Nanobody mutations against an aryl-sulfate sulfotransferase

The target was an aryl-sulfate sulfotransferase from Alphaproteobacteria, and the sequence used may be only one domain of it. Enzymes of this name move sulfate groups from aryl sulfates to other phenolic compounds. The binder was a nanobody of 119 residues. Both chains are numbered sequentially from their first residue, so antibody numbering schemes do not apply.

Target sequence: METAALAPVLDRRPIKRSVTIAGHATSISLEPMFWQGLQALAQEQGRSLASLVAAIDRIRGDNGLPSAIRQVLYARASERSEKRFSALSPIEPGSPPDH

Starting nanobody: QVQLVESGGGLVQAGGSLRLSCAASGIGGISLSAGWYRQAPGKERELVAGISSSGDSTYYADSVKGRFTISRDNAKNTVYLQMNSLKPEDTAVYYCAARFVLRGLRTYWGQGTQVTVSS

The predicted pose of the binder on its target:
Amino acid sequence: METAALAPVLDRRPIKRSVTIAGHATSISLEPMFWQGLQALAQEQGRSLASLVAAIDRIRGDNGLPSAIRQVLYARASERSEKRFSALSPIEPGSPPDH
Amino acid sequence: QVQLVESGGGLVQAGGSLRLSCAASGIGGISLSAGWYRQAPGKERELVAGISSSGDSTYYADSVKGRFTISRDNAKNTVYLQMNSLKPEDTAVYYCAARFVLRGLRTYWGQGTQVTVSS
Repeated sequence: METAALAPVLDRRPIKRSVTIAGHATSISLEPMFWQGLQALAQEQGRSLASLVAAIDRIRGDNGLPSAIRQVLYARASERSEKRFSALSPIEPGSPPDH
Repeated sequence: QVQLVESGGGLVQAGGSLRLSCAASGIGGISLSAGWYRQAPGKERELVAGISSSGDSTYYADSVKGRFTISRDNAKNTVYLQMNSLKPEDTAVYYCAARFVLRGLRTYWGQGTQVTVSS
């Protein structure tokens, strides 16, 4: 990863948008790259942006919604690397029993 | 809580085809990467094929390249493995594995489906 790739990330301010969750408007502030990532993930999963945000809201626990969204998008980015494919390890929770 | 259920295994003659399915149920979390592993008796479990959340990136073990195709339908939370030109050495229990974001990134495994290829 080139050093120049960091400058555009640091150069962008959060954008505040309203998203309807369960019939209620919710205000969310995210940097443009995360709005783009959310839209891409929603498209990948064949669902609306609002539906995806609602799903994240349900699982966020004690995290603020913007933080939970960023963490989901980070996990997605990590899964797209070649090394992350090979990290489907049997030692993780829920691994099937060995013979 | 997420459950993965494999289906489509069975007995097939060499040269034949099977299509395995892995359906996620028990709604929760955001589905990410998924894959198929296999384990023959007395052998270590091996990664057979993997697919990214979007489906744009795939991985295949050398032993199955050109014969197996992994795909996914994210609207149905289902991952597929199309197995063509099957060989006796493909005989194994096939397990699907998928990563979900719930409270953290977690890997879930199915119970396995038997594939037996007769010569």

The site on the target combines helices with a loop. The helices offer a greasy patch (L41, L52, A55, I56, I59, V72, A75) bordered by polar and charged residues (E44, Q45, R76, E79, R80). The loop after them brings F85, A87 and a proline-rich stretch from P93 to P97. In the starting nanobody, I30 and L32 in CDR1 lay against the helices, S53 and S54 in CDR2 met E44 and R80, and R99 in CDR3 formed a salt bridge with the target's E79.

Every structure here, and every change in binding, was computed by a model judging predicted interfaces; nothing was measured. Each design was compared with the template, meaning the best design so far.

The first design carried G29T in CDR1, I51P in CDR2 and L102D in CDR3. In the template, G29 and L102 only grazed the target's I59, and I51 grazed F85. The G29T, I51P, L102D mutant was predicted to bind the target less tightly than the template, which stayed unchanged. The model gave no reliable placement for the new residues. One plausible factor is L102D, which puts a charge near greasy I59, but the three mutations cannot be separated.

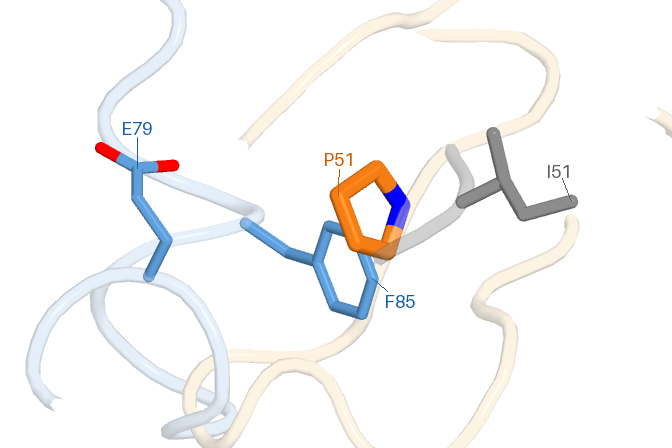
I51P laid onto the earlier design's pose, with the old side chain gray, the new one orange and the target's E79 and F85 blue. In every panel, a dashed line is a polar contact in that particular model; a bond that most other predictions lack is treated as absent in the text.

The next design combined R99P and T107N, both in CDR3. R99 held its salt bridge with the target's E79 and lay against L88, while T107 had no steady contact. The interaction made by the R99P, T107N variant was predicted to lose strength against the template, which was kept. The new contacts could not be read with confidence. Proline has no charge to pair with E79, which probably contributed.

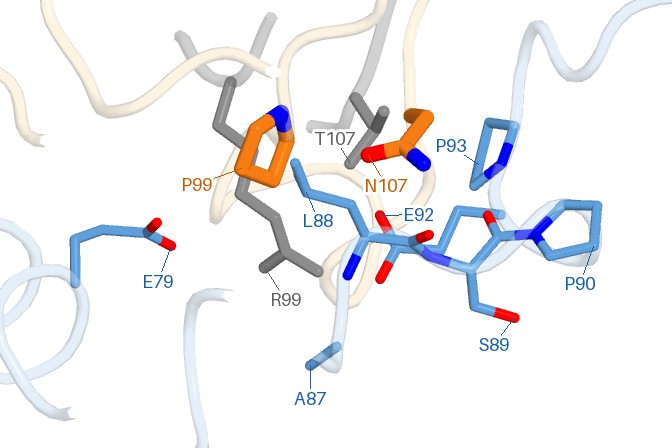
R99P and T107N laid onto the earlier design's pose, near the target's E79, A87, L88 and neighboring loop residues.

Then came L32Y and S33R in CDR1 with L102W in CDR3. L32 packed against the target's A75, R76 and E79, S33 hydrogen-bonded to E79, and L102 brushed I59. Flagging L32Y, S33R, L102W — predicted to be looser than the template, so none was carried forward. No dependable pose came with it. All three new side chains are much larger than the old ones, and crowding is a reasonable guess.

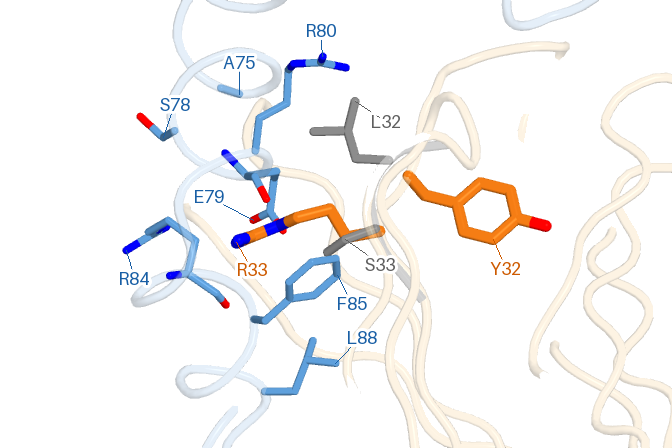
L32Y and S33R laid onto the earlier design's pose, with the target's E79, R80, F85 and nearby residues.

R99D and L102M followed, both in CDR3. R99 was still the partner of the target's E79, and L102 still made only slight contact with I59. The R99D, L102M mutant was expected to bind less tightly than the template, which again stood. The model was unsure where the new residues sat. Aspartate carries the same negative charge as E79, so repulsion probably replaced attraction there.

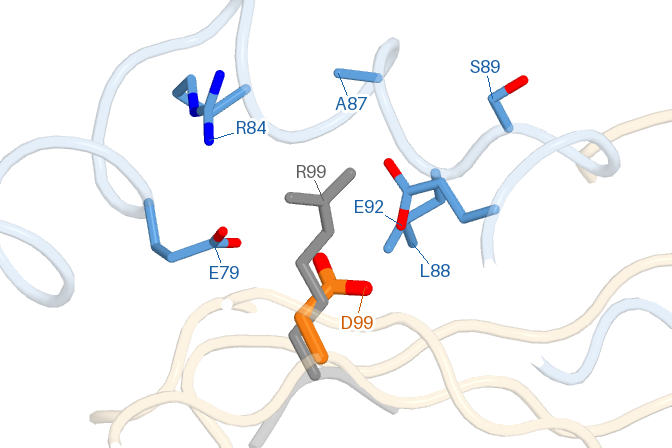
R99D laid onto the earlier design's pose, with the target's E79, R84, A87, L88 and nearby loop residues.

The next pair was S54G in CDR2 and V101I in CDR3. S54 packed on the target's E44 and hydrogen-bonded to R80; V101 lightly touched I59, V72 and A75. The interaction made by the S54G, V101I variant was predicted to gain strength over the template, and both mutations were carried forward. G54 kept only a faint touch on E44, while I101 packed on I59 and V72. The larger greasy side chain suits that patch and may have outweighed the contacts lost at 54.

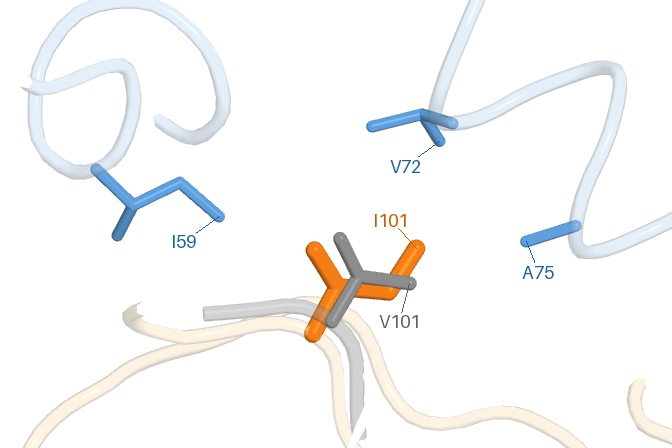
V101I beside the target's I59, V72 and A75.

S31D and L32W, neighbors in CDR1, were tried on this new template. The backbone of S31 hydrogen-bonded to the target's Q45, and L32 packed on R76 and E79. Flagging S31D, L32W — predicted to be much looser than the template, which did not change. Neither new residue had a trustworthy placement. Tryptophan is far bulkier than leucine and may not have fitted, though S31D could equally be to blame.

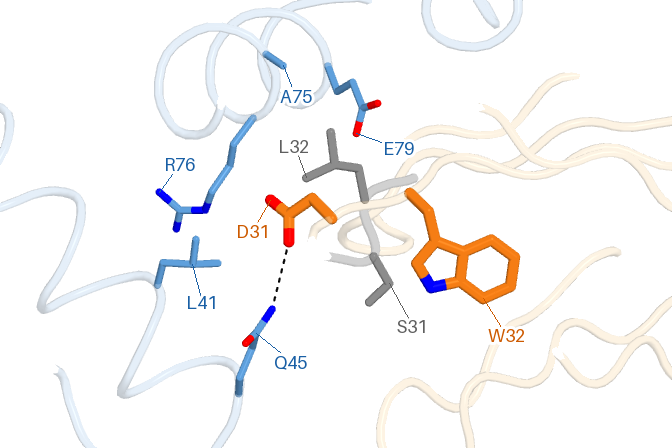
S31D and L32W with the target's L41, Q45, A75, R76 and E79.

The following design held L32F and S33P in CDR1 and G54S in CDR2. L32 packed on the target's R76 and E79, S33 hydrogen-bonded to E79 through both backbone and side chain and lay on F85, and G54 just reached E44. The L32F, S33P, G54S mutant was predicted to bind far less tightly than the template, which was retained. Its contacts were unresolved. Proline lacks the side-chain hydroxyl and backbone NH of serine, so losing polar contact with E79 is one likely cause.

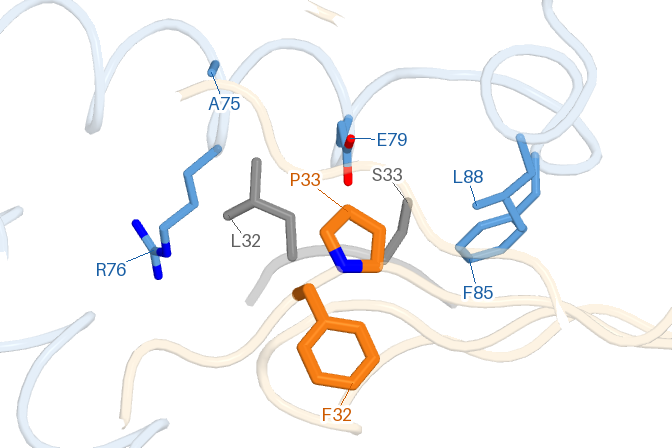
L32F and S33P laid onto the earlier design's pose, with the target's A75, R76, E79, F85 and L88.

S57H in CDR2 was paired with L102V in CDR3. S57 grazed the target's F85, and L102 grazed I59. The interaction made by the S57H, L102V variant was predicted to gain strength over the template, so both mutations were carried forward. H57 added a light touch on R80 while keeping the one on F85, and V102 met I59 much as leucine had. These small changes do not really explain the gain.

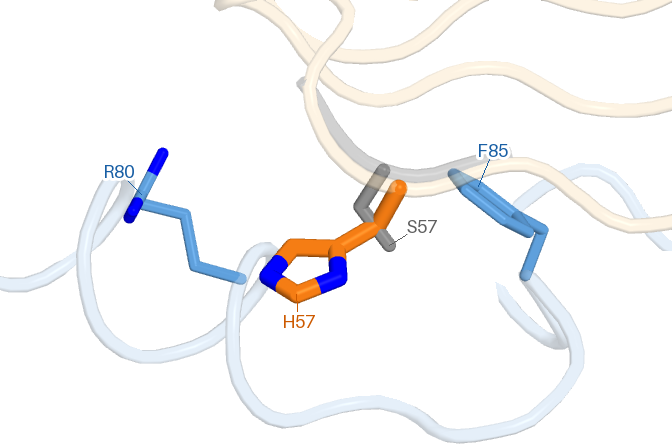
S57H beside the target's R80 and F85.

Next were S33G in CDR1 and I51R in CDR2. S33 still made its two hydrogen bonds to the target's E79 and packed on F85, which I51 also brushed. Flagging S33G, I51R — predicted to be much looser than the template, and neither was kept. No confident contacts could be listed. Glycine cannot offer the serine side chain to E79, which may have mattered, but the effect of I51R was not isolated.

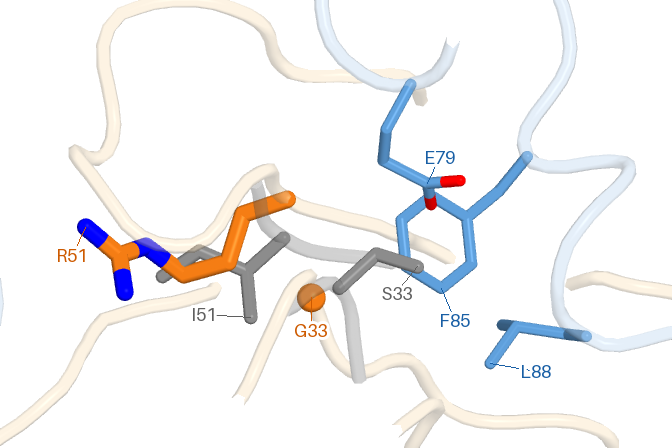
S33G and I51R near the target's E79, F85 and L88.

I51R was then combined with R99K in CDR3. I51 lightly touched the target's F85; R99 had its salt bridge with E79, a hydrogen bond to the backbone of A87, and packing on A87 and L88. The I51R, R99K mutant was predicted to bind less tightly than the template, which stayed as it was. Both new residues repeated the old contacts. Elsewhere, S31 and S33 each lost a hydrogen bond, to Q45 and E79, and N74 no longer packed on Q45; that lost polar contact may account for the drop.

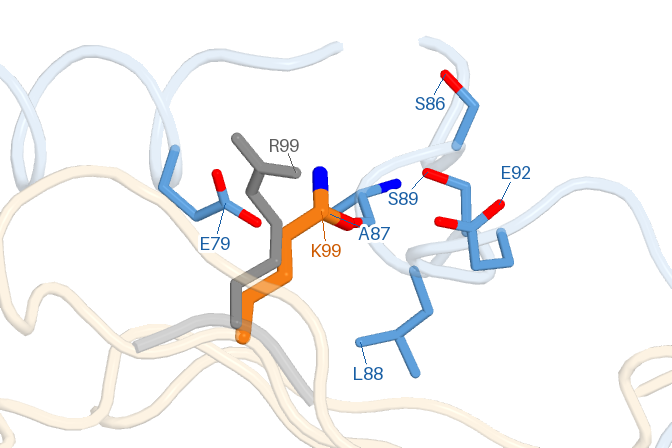
R99K with the target's E79, A87, L88 and surrounding loop residues.

The next design joined S31Y in CDR1, I51R in CDR2 and G104D in CDR3. S31 hydrogen-bonded to the target's Q45 through backbone and side chain, I51 grazed F85, and G104 had no steady contact. The interaction made by the S31Y, I51R, G104D variant was predicted to gain strength over the template, and all three mutations were carried forward. Y31 kept the backbone hydrogen bond and packed on Q45, and I30 newly packed on A55. R51 and D104 gained nothing visible. The broad tyrosine ring probably helped by covering more of Q45.

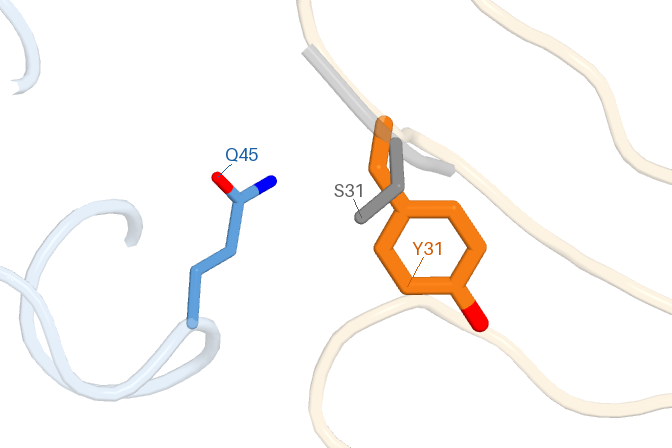
S31Y beside the target's Q45.

Y31S, G54S and I101V came next, each returning a position to its starting residue. Y31 packed on the target's Q45, G54 skimmed E44, and I101 packed on I59 and V72. Flagging Y31S, G54S, I101V — predicted to be far looser than the template, which was left alone. S31 kept only its backbone hydrogen bond, S54 packed on E44, and V101 fell back to light contact. Smaller side chains at 31 and 101 probably gave up useful packing, and the contact regained at 54 did not make up for it.

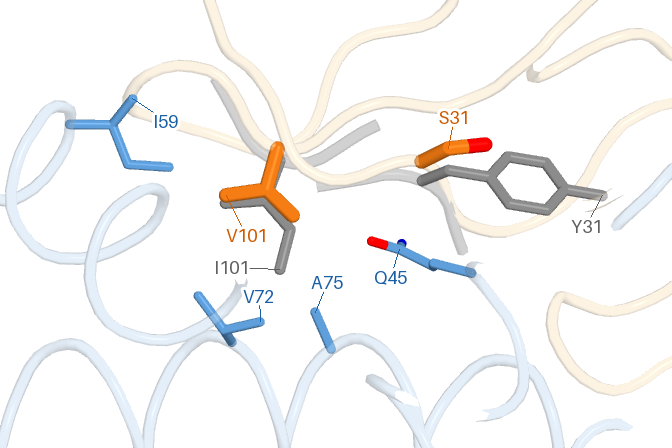
Y31S and I101V with the target's Q45, I59, V72 and A75.

S33A in CDR1, S53K in CDR2 and R99E in CDR3 were tested together. S33 hydrogen-bonded to the target's E79, S53 to E44 and Q45, and R99 held E79 by its salt bridge. The S33A, S53K, R99E mutant was predicted to bind far less tightly than the template, which remained. Its new contacts were not resolved. R99E sets negative against negative at E79, a likely contributor.

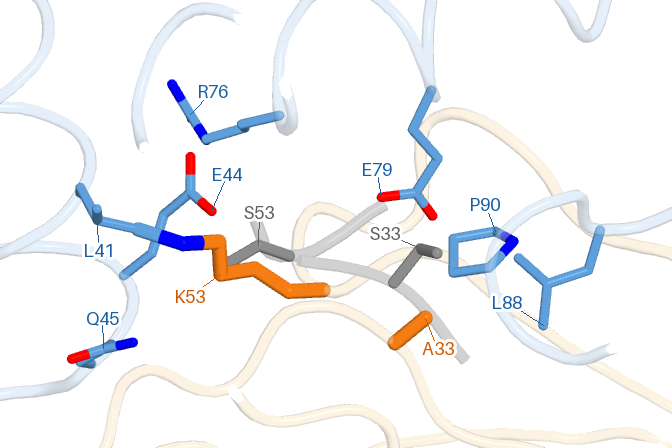
S33A and S53K with the target's E44, Q45, E79 and nearby residues.

Another triple followed: S33G in CDR1, H57I in CDR2 and R99K in CDR3. S33 hydrogen-bonded to the target's E79, H57 packed on R80, and R99 paired with E79 while packing on A87 and L88. The interaction made by the S33G, H57I, R99K variant was predicted to gain strength over the template, and the three mutations were carried forward. G33 lost steady contact, I57 still packed on R80, and K99 kept the salt bridge but not the packing. L105 newly packed on E79. On balance, the contacts do not explain the gain.

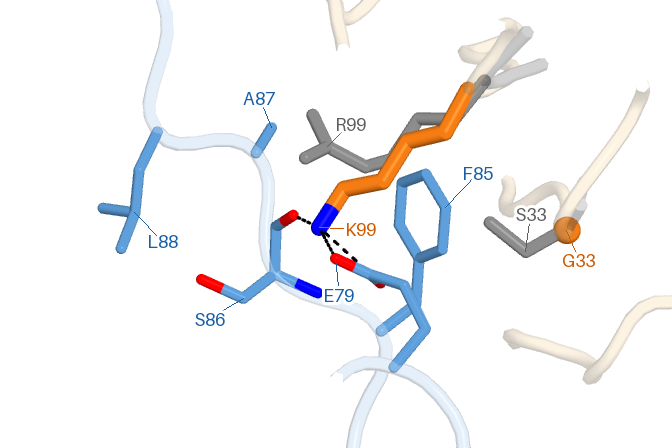
S33G and R99K with the target's E79, F85, S86, A87 and L88.

G54N in CDR2 was joined to I101D in CDR3. G54 barely met the target's E44, and I101 packed on I59 and V72. Flagging G54N, I101D — predicted to be far looser than the template, which held its place. Neither new residue was placed reliably. A charged aspartate is poorly suited to the greasy surface of I59 and V72, a probable reason.

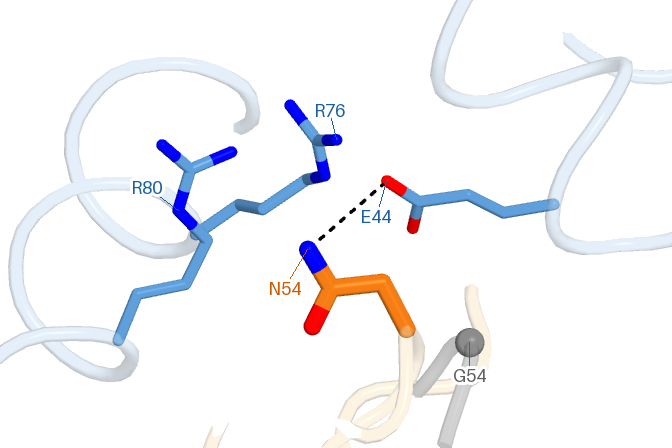
G54N with the target's E44, R76 and R80.

A34Y in CDR1 was tried with D56R in CDR2. A34 lightly touched the target's F85, and D56 formed a salt bridge with R80. The A34Y, D56R mutant was predicted to bind far less tightly than the template, and neither mutation was kept. The new contacts were uncertain. D56R faces one positive charge with another at R80, which probably hurt.

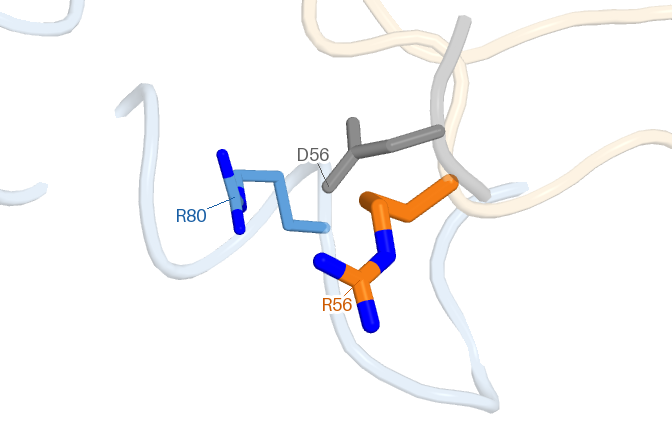
D56R beside the target's R80.

The overall best was therefore the design that brought in S33G, H57I and R99K. Relative to the start it carries S31Y, S33G, I51R, S54G, S57I, R99K, V101I, L102V and G104D. It was predicted to bind far more tightly than the starting nanobody, through an interface modelled with moderate confidence.

Best nanobody: QVQLVESGGGLVQAGGSLRLSCAASGIGGIYLGAGWYRQAPGKERELVAGRSSGGDITYYADSVKGRFTISRDNAKNTVYLQMNSLKPEDTAVYYCAAKFIVRDLRTYWGQGTQVTVSS

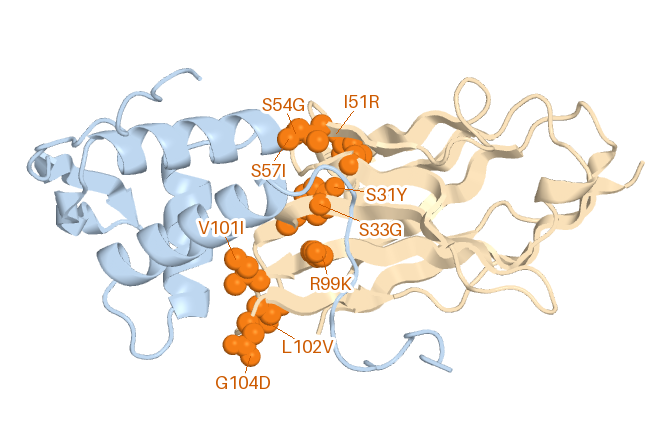
The whole complex, with the target pale blue, the nanobody pale orange and the side chains that differ from the start shown as orange spheres.

What the predictions favor is a binder that matches each part of this site in kind. Against the target's greasy helical patch, I30 and I101 supply plain hydrophobic side chains; at 101, isoleucine appeared in the better designs, while valine and aspartate came with losses. L32 is best left as leucine, since tyrosine, tryptophan and phenylalanine all appeared in weaker designs, though never alone.

E79 wants a positive partner at 99. Arginine and lysine both make the salt bridge, whereas proline, aspartate and glutamate all came with poorer predictions. R80 wants the negative D56, with I57 packing alongside. Near E44 and Q45, the model favors Y31, a small polar S53, and N74, which hydrogen-bonds to the backbone of E44. Glycine at 54 looks preferable to serine or asparagine, though other mutations always came with it.

Some positions stay open. S33G and I51R each appeared in both weaker and stronger designs, so their value seems to depend on their surroundings. The things to avoid are like charges facing E79 or R80, a charge against I59 and V72, and bulky aromatic replacements at L32.